A binder for this site must meet mixed chemistry: exposed strands and neighbouring loops interleave aromatic and aliphatic side chains with charges, amides and backbone groups that need hydrogen bonds. The target is a DUF1934 domain-containing protein from Halobacteroidaceae, and the binder is a nanobody, numbered sequentially along its chain.

Target sequence: MTKEVSIKITGKQKNGTEETEINNHTKGKFYNKQGTYYLRYQEEAKGLKGVNTTLKIEDNQVTLIRQGKVRTIQEFMPQTKTKFDYKTPYGRLELEIEVEILNVNIGSRAGEINLKYQLYDKQGLIGTNWLNIVYKEE

Starting nanobody: QVQLVESGGGLVQSGDSLRLSCTASGRVFLLASIGWYRQAPGKRRELVADILFDGITNYADSVKGRFTISRDNTKDTVYLQMNSLKPEDTAVYYCNAEGLIIPVQYWGKGTQVTVSS

Here is the predicted structure of the unmutated complex.
């Protein structure tokens, strides 16, 4: 069954000594399909307008899926470097994820995902990202 | 270190043209939507023009037809070509970047544009 949820998203990015943060509150859907949990919401940022984000949540893995004018599949797996590509009008960017922290607490009425990872391209480290997502039923 | 550096501001006469440049240090440019904002004394900061990650451009009504935004990814630079400048265009112009992976905001320090009659 699909539940309506409120979602608080905190994103941080550190590049060198600069650290910036964004906080969003939105609404979305939470559902369970054969023991796998899904959290789905629409992106509100200017550059992501019309993009849907789905978090596929497993015991020790989160997959972030973006659909719309941005289409990516980002796999977050501890102790495993994963790759994704990002297609632009100017070319294709190949990126690599290295997870430092993945904490997942999923309940039927509320839950939290806490994620810290480094992002790399072919030339090296781009930056460090944090993503904290909290949902609550209604 | 992520920095957005504006250049090209200055003092010009009404009817003149200027080209502003915003160059990104670090690799944030490829993963961002870039825009120009301006703030005149006593006024709020307002969007002038942006060029989104996918190449779509938007303009404030007050500059449409006079200003053109463009993006050169080989130089990590966004340009604002400002034609037919008016005294009302006098402001500090700021470059802004919005991340695409995590949509955090980065701001430049600004460049002054002054248009005399």
């Amino acid at each position: 069954m699909t539940k309506e949820v409120s979602i608080k998203i905190t994103g941080k990015q550190k590049n060198g000594t600069e650290e910036t943060e964004i906080n969003n509150h939105t609404k979305g859907k939470f559902y369970n399909k054969q023991g796998t949990y899904y959290l789905r919401y629409q992106e509100e940022a200017k550059g992501l307008k019309g993009v849907n984000t789905t978090l596929k949540i497993e015991d020790n893995q989160v997959t972030l899926i973006r659909q719309g004018k941005v289409r990516t599949i980002q796999e977050f797996m501890p102790q495993t470097k994963t790759k994704f590509d990002y297609k632009t009008p100017y070319g294709r960017l190949e990126l690599e994820i290295e997870v430092e922290i993945l904490n997942v607490n999923i309940g039927s009425r509320a839950g939290e995902i806490n994620l810290k990872y480094q992002l790399y391209d072919k030339q090296g480290l781009i930056g460090t990202n944090w993503l904290n997502i909290v949902y609550k039923e209604e | 270190q992520v920095q957005l550096v504006e250049s090209g501001g200055g003092l010009v006469q009404s009817g003149d043209s200027l080209r502003l440049s915003c160059t990104a240090s670090g690799r944030v440019f490829l993963l961002a939507s870039i825009g120009w904002y301006r703030q005149a004394p006593g006024k709020r900061r307002e969007l002038v023009a942006d060029i989104l990650f996918d190449g779509i451009t938007n303009y404030a009504d007050s500059v449409k037809g006079r200003f053109t935004i463009s993006r050169d990814n080989t130089k990590d630079t966004v340009y604002l070509q400002m034609n037919s400048l008016k005294p009302e265009d006098t402001a500090v112009y700021y470059c802004n970047a919005e991340g695409l992976i995590i949509p955090v905001q980065y701001w430049g320090k600004g460049t002054q544009v002054t248009v005399s009659s």

Every structure and binding effect described here is computed, not measured. Each design mutates the reference, meaning the best nanobody so far, and is compared with it.

What does Ala32Ser do in the binder's CDR1 loop?

Prediction: It is a better predicted binder and becomes the reference. Serine adds a hydroxyl, but neither residue holds a steady contact with the target here, so the contacts do not explain the gain.

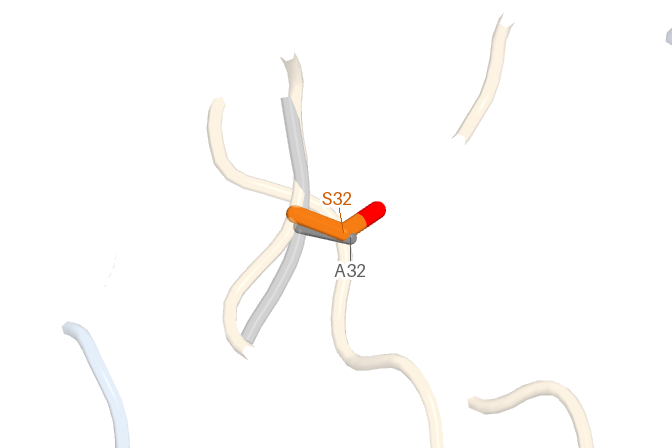
Ala32Ser has no target residue near enough to draw; close-ups show old side chains in gray, new ones in orange and target residues in blue. Throughout, dashed lines are the polar contacts of just the one model drawn; only those that persist from model to model count as bonds in the text.

How does Asp54Tyr/Ile101Gln fare?

Prediction: Predicted affinity increases, and both mutations are carried forward. In CDR2, Asp54 only grazes target Lys69 and Pro89, whereas tyrosine rests against Lys69 and Val70. In CDR3, glutamine keeps the backbone hydrogen bond to target Arg66 and trades isoleucine's contact with Phe84 for hydrogen bonds to Gln74, Tyr86 and Tyr117. An amide plausibly suits these polar groups, though the credit cannot be divided between the mutations.

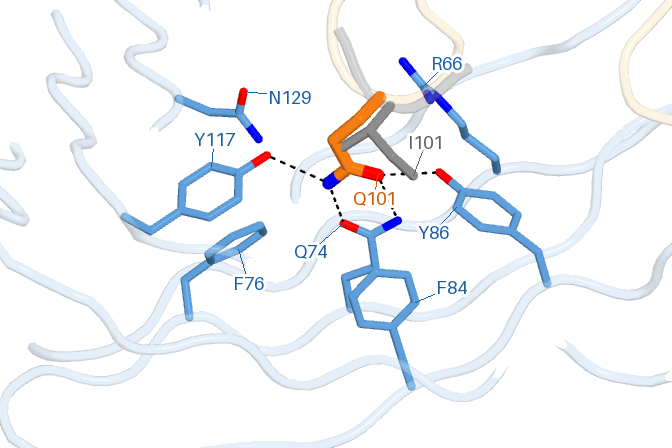
Ile101Gln with target Arg66, Gln74, Phe84, Tyr86 and Tyr117.

What follows from Phe29Leu/Phe53Ile/Ile102Leu, one mutation in each CDR?

Prediction: The combination is predicted to improve binding and becomes the reference. Leu29 reaches target Tyr90, where phenylalanine had no steady contact. Ile53 keeps target Thr88 and exchanges Tyr86 for Val70 and Tyr90. Leu102 adds target Lys12 and Ile22 to isoleucine's partners, Gly11 and Asn129. The binder's Gln1 and Gly26 also gain backbone hydrogen bonds to target Leu125 and Gln123, respectively. Better nonpolar fit may be responsible, but no mutation is isolated.

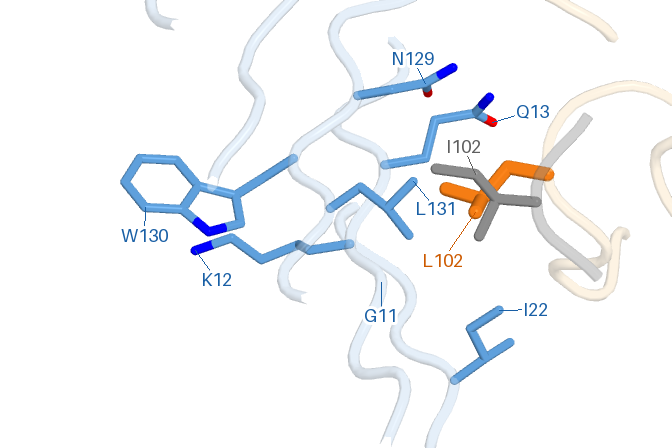
Ile102Leu with target Gly11, Lys12, Ile22 and Asn129.

What is the effect of Ser32Tyr/Gln101Met?

Prediction: This is a much poorer predicted binder. In the reference, Ser32 now nestles against target Gly47 and Leu48; tyrosine leaves them and hydrogen-bonds to Gln13. Methionine keeps the backbone bond to target Arg66 and lies against Gln74, Phe84, Tyr86 and Leu119, but glutamine's side-chain hydrogen bonds vanish. Either mutation could contribute.

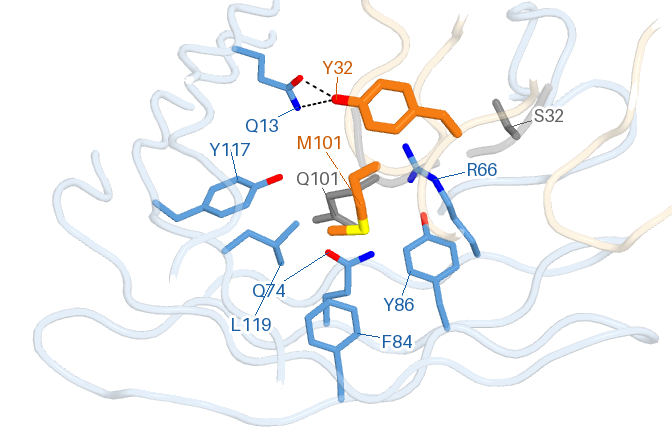
Gln101Met and Ser32Tyr with target Gln13, Arg66, Gln74, Tyr86 and Tyr117.

How does CDR3 respond to Gln101Val/Pro103Arg/Val104Ile?

Prediction: Predicted affinity decreases sharply. Valine touches target Tyr86 and Leu119 but loses all of glutamine's hydrogen bonds, even the backbone one to Arg66. Arg103 retains proline's contacts with target Ile22 and Ala45 and adds a hydrogen bond to Asn24, while Ile104 keeps Gln13 and Thr20 but loses Ile22. Lost polar pairing and the removal of proline's rigidity are both possible causes.

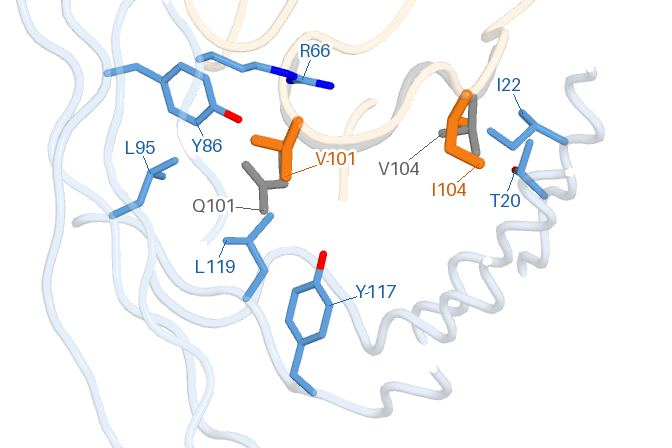
Gln101Val and Val104Ile with target Thr20, Ile22, Arg66, Tyr86 and Tyr117.

What happens with Arg27Ile/Val104Asn?

Prediction: The pair is predicted to be very harmful. Arg27 in CDR1 forms a salt bridge with target Asp121, hydrogen-bonds to the Gly124 backbone and leans on Gln123 and Ile126; isoleucine holds none of these. Asn104 keeps target Ile22 but gives up valine's contacts with Gln13 and Thr20. Separate parts of the interface suffer together, so the blame cannot be apportioned.

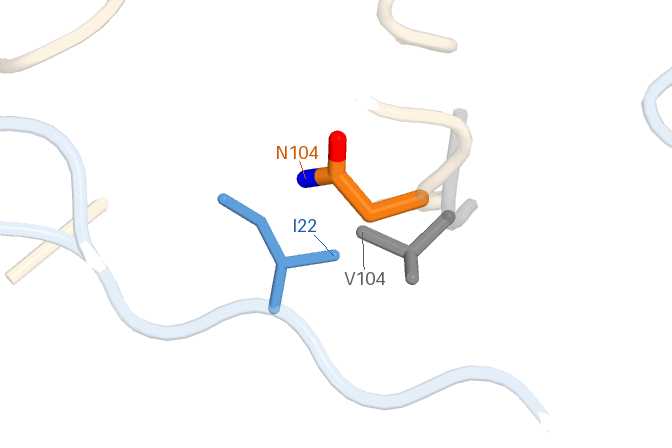
Val104Asn with target Ile22, the old binder overlaid on the new pose.

Where does Tyr106Ser leave the design?

Prediction: It is far inferior by the score. Tyr106 in CDR3 both lies against target Gln13 and hydrogen-bonds to it, while serine makes no steady contact. Both carry a hydroxyl, so the ring's reach and surface probably matter.

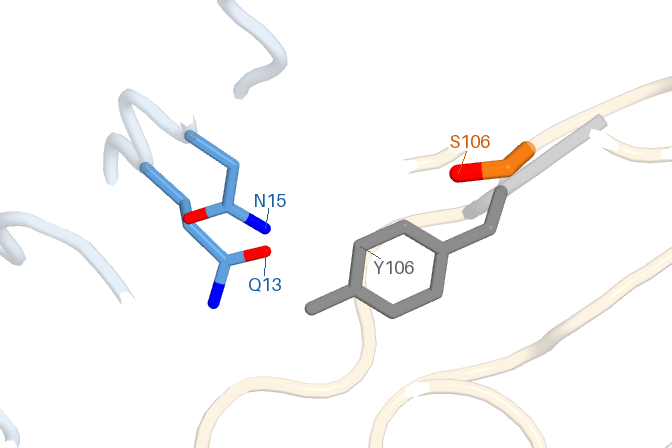
Tyr106Ser with target Gln13 and Asn15.

What comes of Ser32His/Asp50Tyr/Leu100Met?

Prediction: These mutations are predicted to impair binding. Histidine leaves target Gly47 and Leu48 and merely brushes Gln13. In CDR2, tyrosine replaces the salt bridge to target Lys46 with a hydrogen bond to its backbone and packing against Lys46 and Gly47. Met100 in CDR3 preserves leucine's backbone bond to target Arg66 and contacts with Val70 and Tyr86. The binder also shifts on the target, which further obscures each mutation's share.

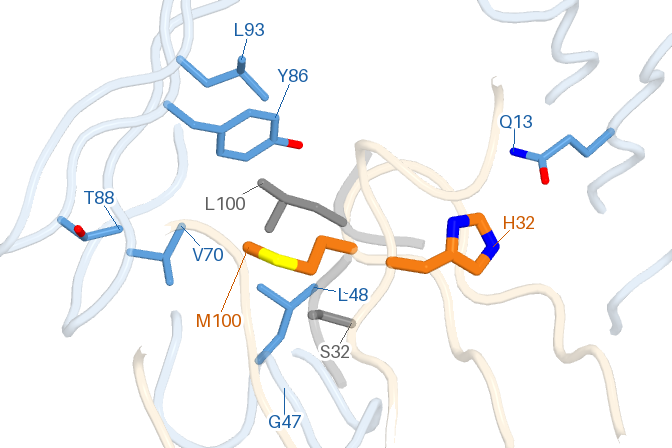
Leu100Met and Ser32His with target Gln13, Gly47, Leu48, Val70 and Tyr86.

What does Asp50Tyr do alone?

Prediction: Predicted affinity decreases steeply. Tyrosine still touches target Lys46, but a neutral ring cannot pair with its charge, which suggests that the salt bridge is important. The contacts do not show why the loss exceeds that of the preceding design, although the binder sat differently there.

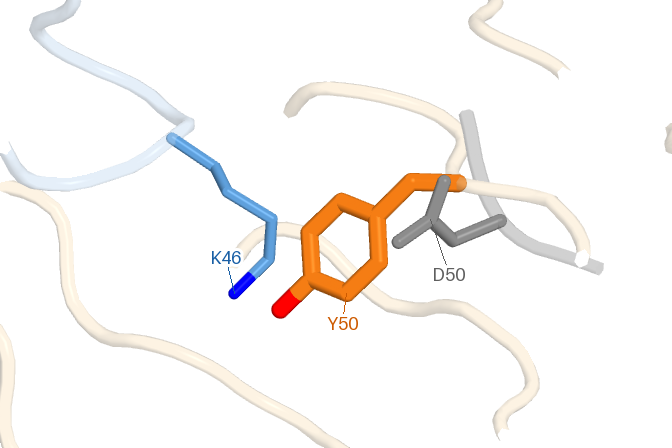
Asp50Tyr with target Lys46.

How does Glu98His/Tyr106Asn compare with the reference?

Prediction: It is a far poorer predicted binder. Glu98 in CDR3 rests on target Ala45 and hydrogen-bonds to the backbone of Lys46 and Gly47; histidine only lies against Lys46. Asn106 bonds to target Thr20 in place of Gln13, and the binder moves. Both mutations give up established hydrogen bonds, and either may be costly.

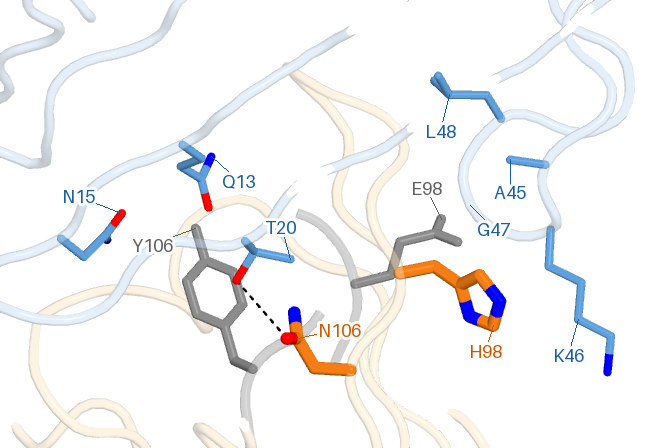
Glu98His and Tyr106Asn with target Gln13, Thr20, Ala45, Lys46 and Gly47.

What about Ser33Ala in CDR1?

Prediction: The mutation is predicted to be harmless, with no clear gain, so the reference keeps serine. Ser33 only skims target Lys46 and Gly47, and alanine sits against Lys46. The hydroxyl appears dispensable.

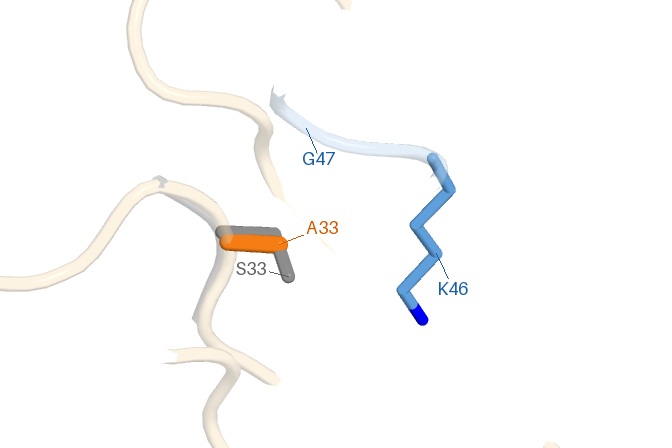
Ser33Ala with target Lys46 and Gly47.

What is the result of Glu98Asp?

Prediction: It is predicted to impair binding severely. Aspartate keeps the charge but is one methylene shorter. It scarcely reaches target Lys46, the Ala45 contact and the hydrogen bonds to the Lys46 and Gly47 backbone disappear, and the binder shifts. This position seems to need a carboxylate at the proper distance.

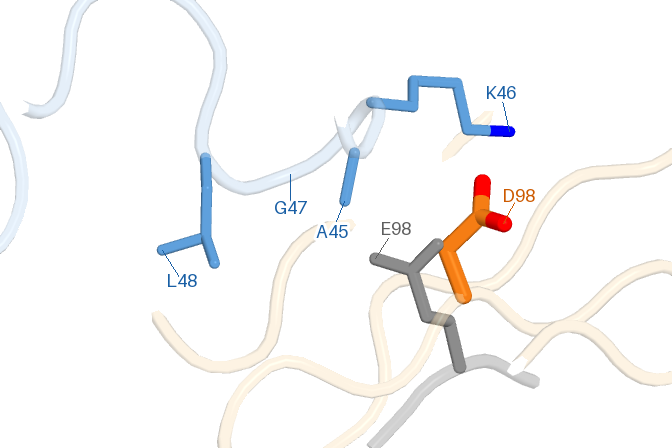
Glu98Asp with target Ala45, Lys46, Gly47 and Leu48.

How does Ser32Tyr behave by itself?

Prediction: The design is inferior by the score. Tyrosine again exchanges target Gly47 and Leu48 for a hydrogen bond to Gln13, perhaps because a ring cannot fit where serine sits. The loss is smaller than with Ser32Tyr/Gln101Met, implying that methionine added a cost in that pair.

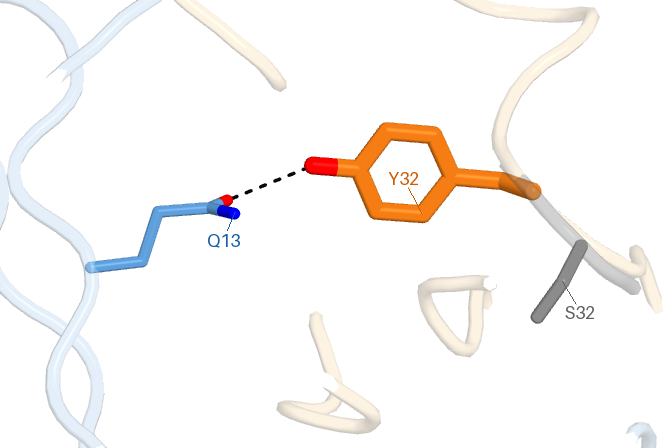
Ser32Tyr with target Gln13, the old binder overlaid on the new pose.

What does Leu29Phe/Ile51Phe/Leu102Ile bring?

Prediction: Predicted affinity decreases greatly. Phe29 loses target Tyr90, although Phe51 in CDR2 reaches that residue where isoleucine had no steady contact. Ile102 keeps target Gly11 and Asn129 but releases Lys12 and Ile22. Restoring the starting residues at 29 and 102 thus undoes their earlier contact gains, but Phe51 could also account for the decline.

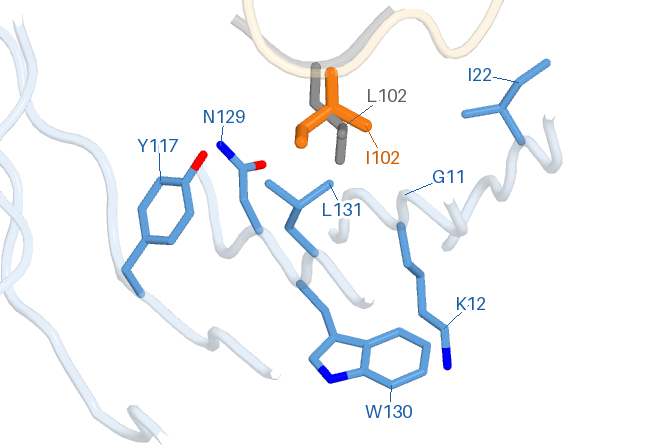
Leu102Ile with target Gly11, Lys12, Ile22 and Asn129.

How does Gln101Phe turn out?

Prediction: It is predicted to be harmful. Phenylalanine keeps the backbone bond to target Arg66 and presses against Phe84, Tyr86 and Leu119, but cannot reproduce the hydrogen bonds to Gln74, Tyr86 and Tyr117. Since this mutation stands alone, it is the clearest sign that this aromatic patch prefers a polar partner, consistent with the methionine and valine designs.

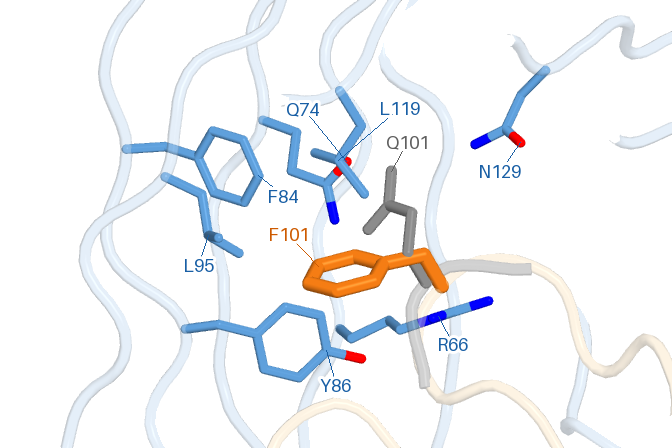
Gln101Phe with target Arg66, Gln74, Phe84, Tyr86 and Leu119.

What happens under Ser33Leu/Leu102Ala/Tyr106Phe?

Prediction: The result is a much poorer predicted binder. The nanobody shifts, and Leu33 meets target Tyr90, whereas serine skimmed Lys46 and Gly47. Ala102 retains only target Ile22. Phe106, lacking the hydroxyl, leaves target Gln13 and rests on Thr20. Added bulk, lost packing and a missing hydrogen bond arrive together and cannot be weighed separately.

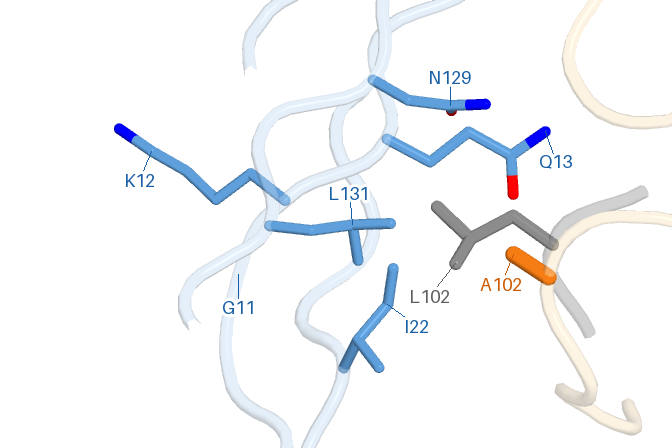
Leu102Ala with target Gly11, Lys12, Ile22 and Asn129.

What does Arg27Pro do?

Prediction: Predicted affinity decreases. Proline makes only glancing contact with target Asp121, losing the salt bridge, the bond to Gly124 and the packing against Gln123 and Ile126. The neighbouring binder Gly26 also loses its hydrogen bond to target Gln123. Arginine's charge and length probably both help, though proline may additionally distort CDR1.

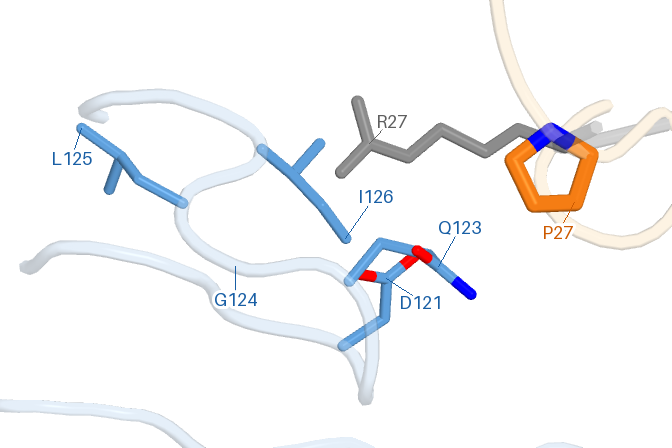
Arg27Pro with target Asp121, Gln123, Gly124 and Ile126.

The best design overall carries Phe29Leu/Ala32Ser/Phe53Ile/Asp54Tyr/Ile101Gln/Ile102Leu. It is a far better predicted binder than the starting nanobody, and its interface is modelled with confidence.

Final nanobody: QVQLVESGGGLVQSGDSLRLSCTASGRVLLLSSIGWYRQAPGKRRELVADILIYGITNYADSVKGRFTISRDNTKDTVYLQMNSLKPEDTAVYYCNAEGLQLPVQYWGKGTQVTVSS

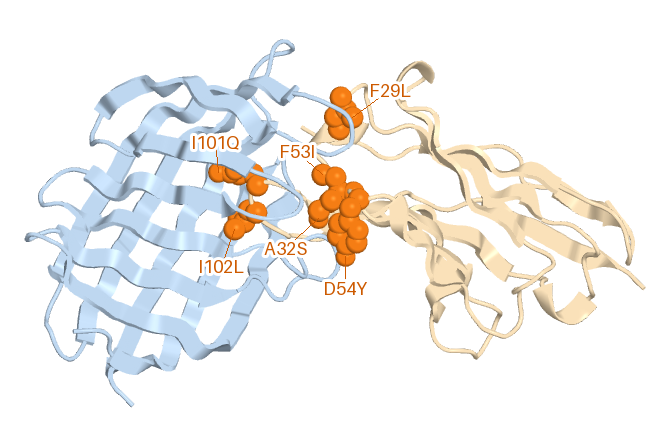
The whole final complex, with the target pale blue, the binder pale orange and side chains that differ from the start as orange spheres.

For this target, the predictions favor precisely placed polar side chains amid nonpolar packing. Single mutations give the firmest evidence. The binder needs the long, positive Arg27 for target Asp121, an acidic Asp50 for target Lys46, and the full length of Glu98 for the target backbone at Lys46 and Gly47. The amide of Gln101 suits target Gln74, Tyr86 and Tyr117, Tyr106 reaches target Gln13, and a small Ser32 fits beside target Gly47 and Leu48.

With less certainty, because they changed only in combinations, the predictions favor aliphatic Leu29 and Ile53 against target Tyr90, Tyr54 against target Lys69, and Leu102, Pro103 and Val104 around target Ile22. Binder position 33 accepts serine or alanine. They argue against rings at binder position 32, hydrophobic replacements at 101, shorter side chains at 98 or 106, and removing the charge at 27 or 50.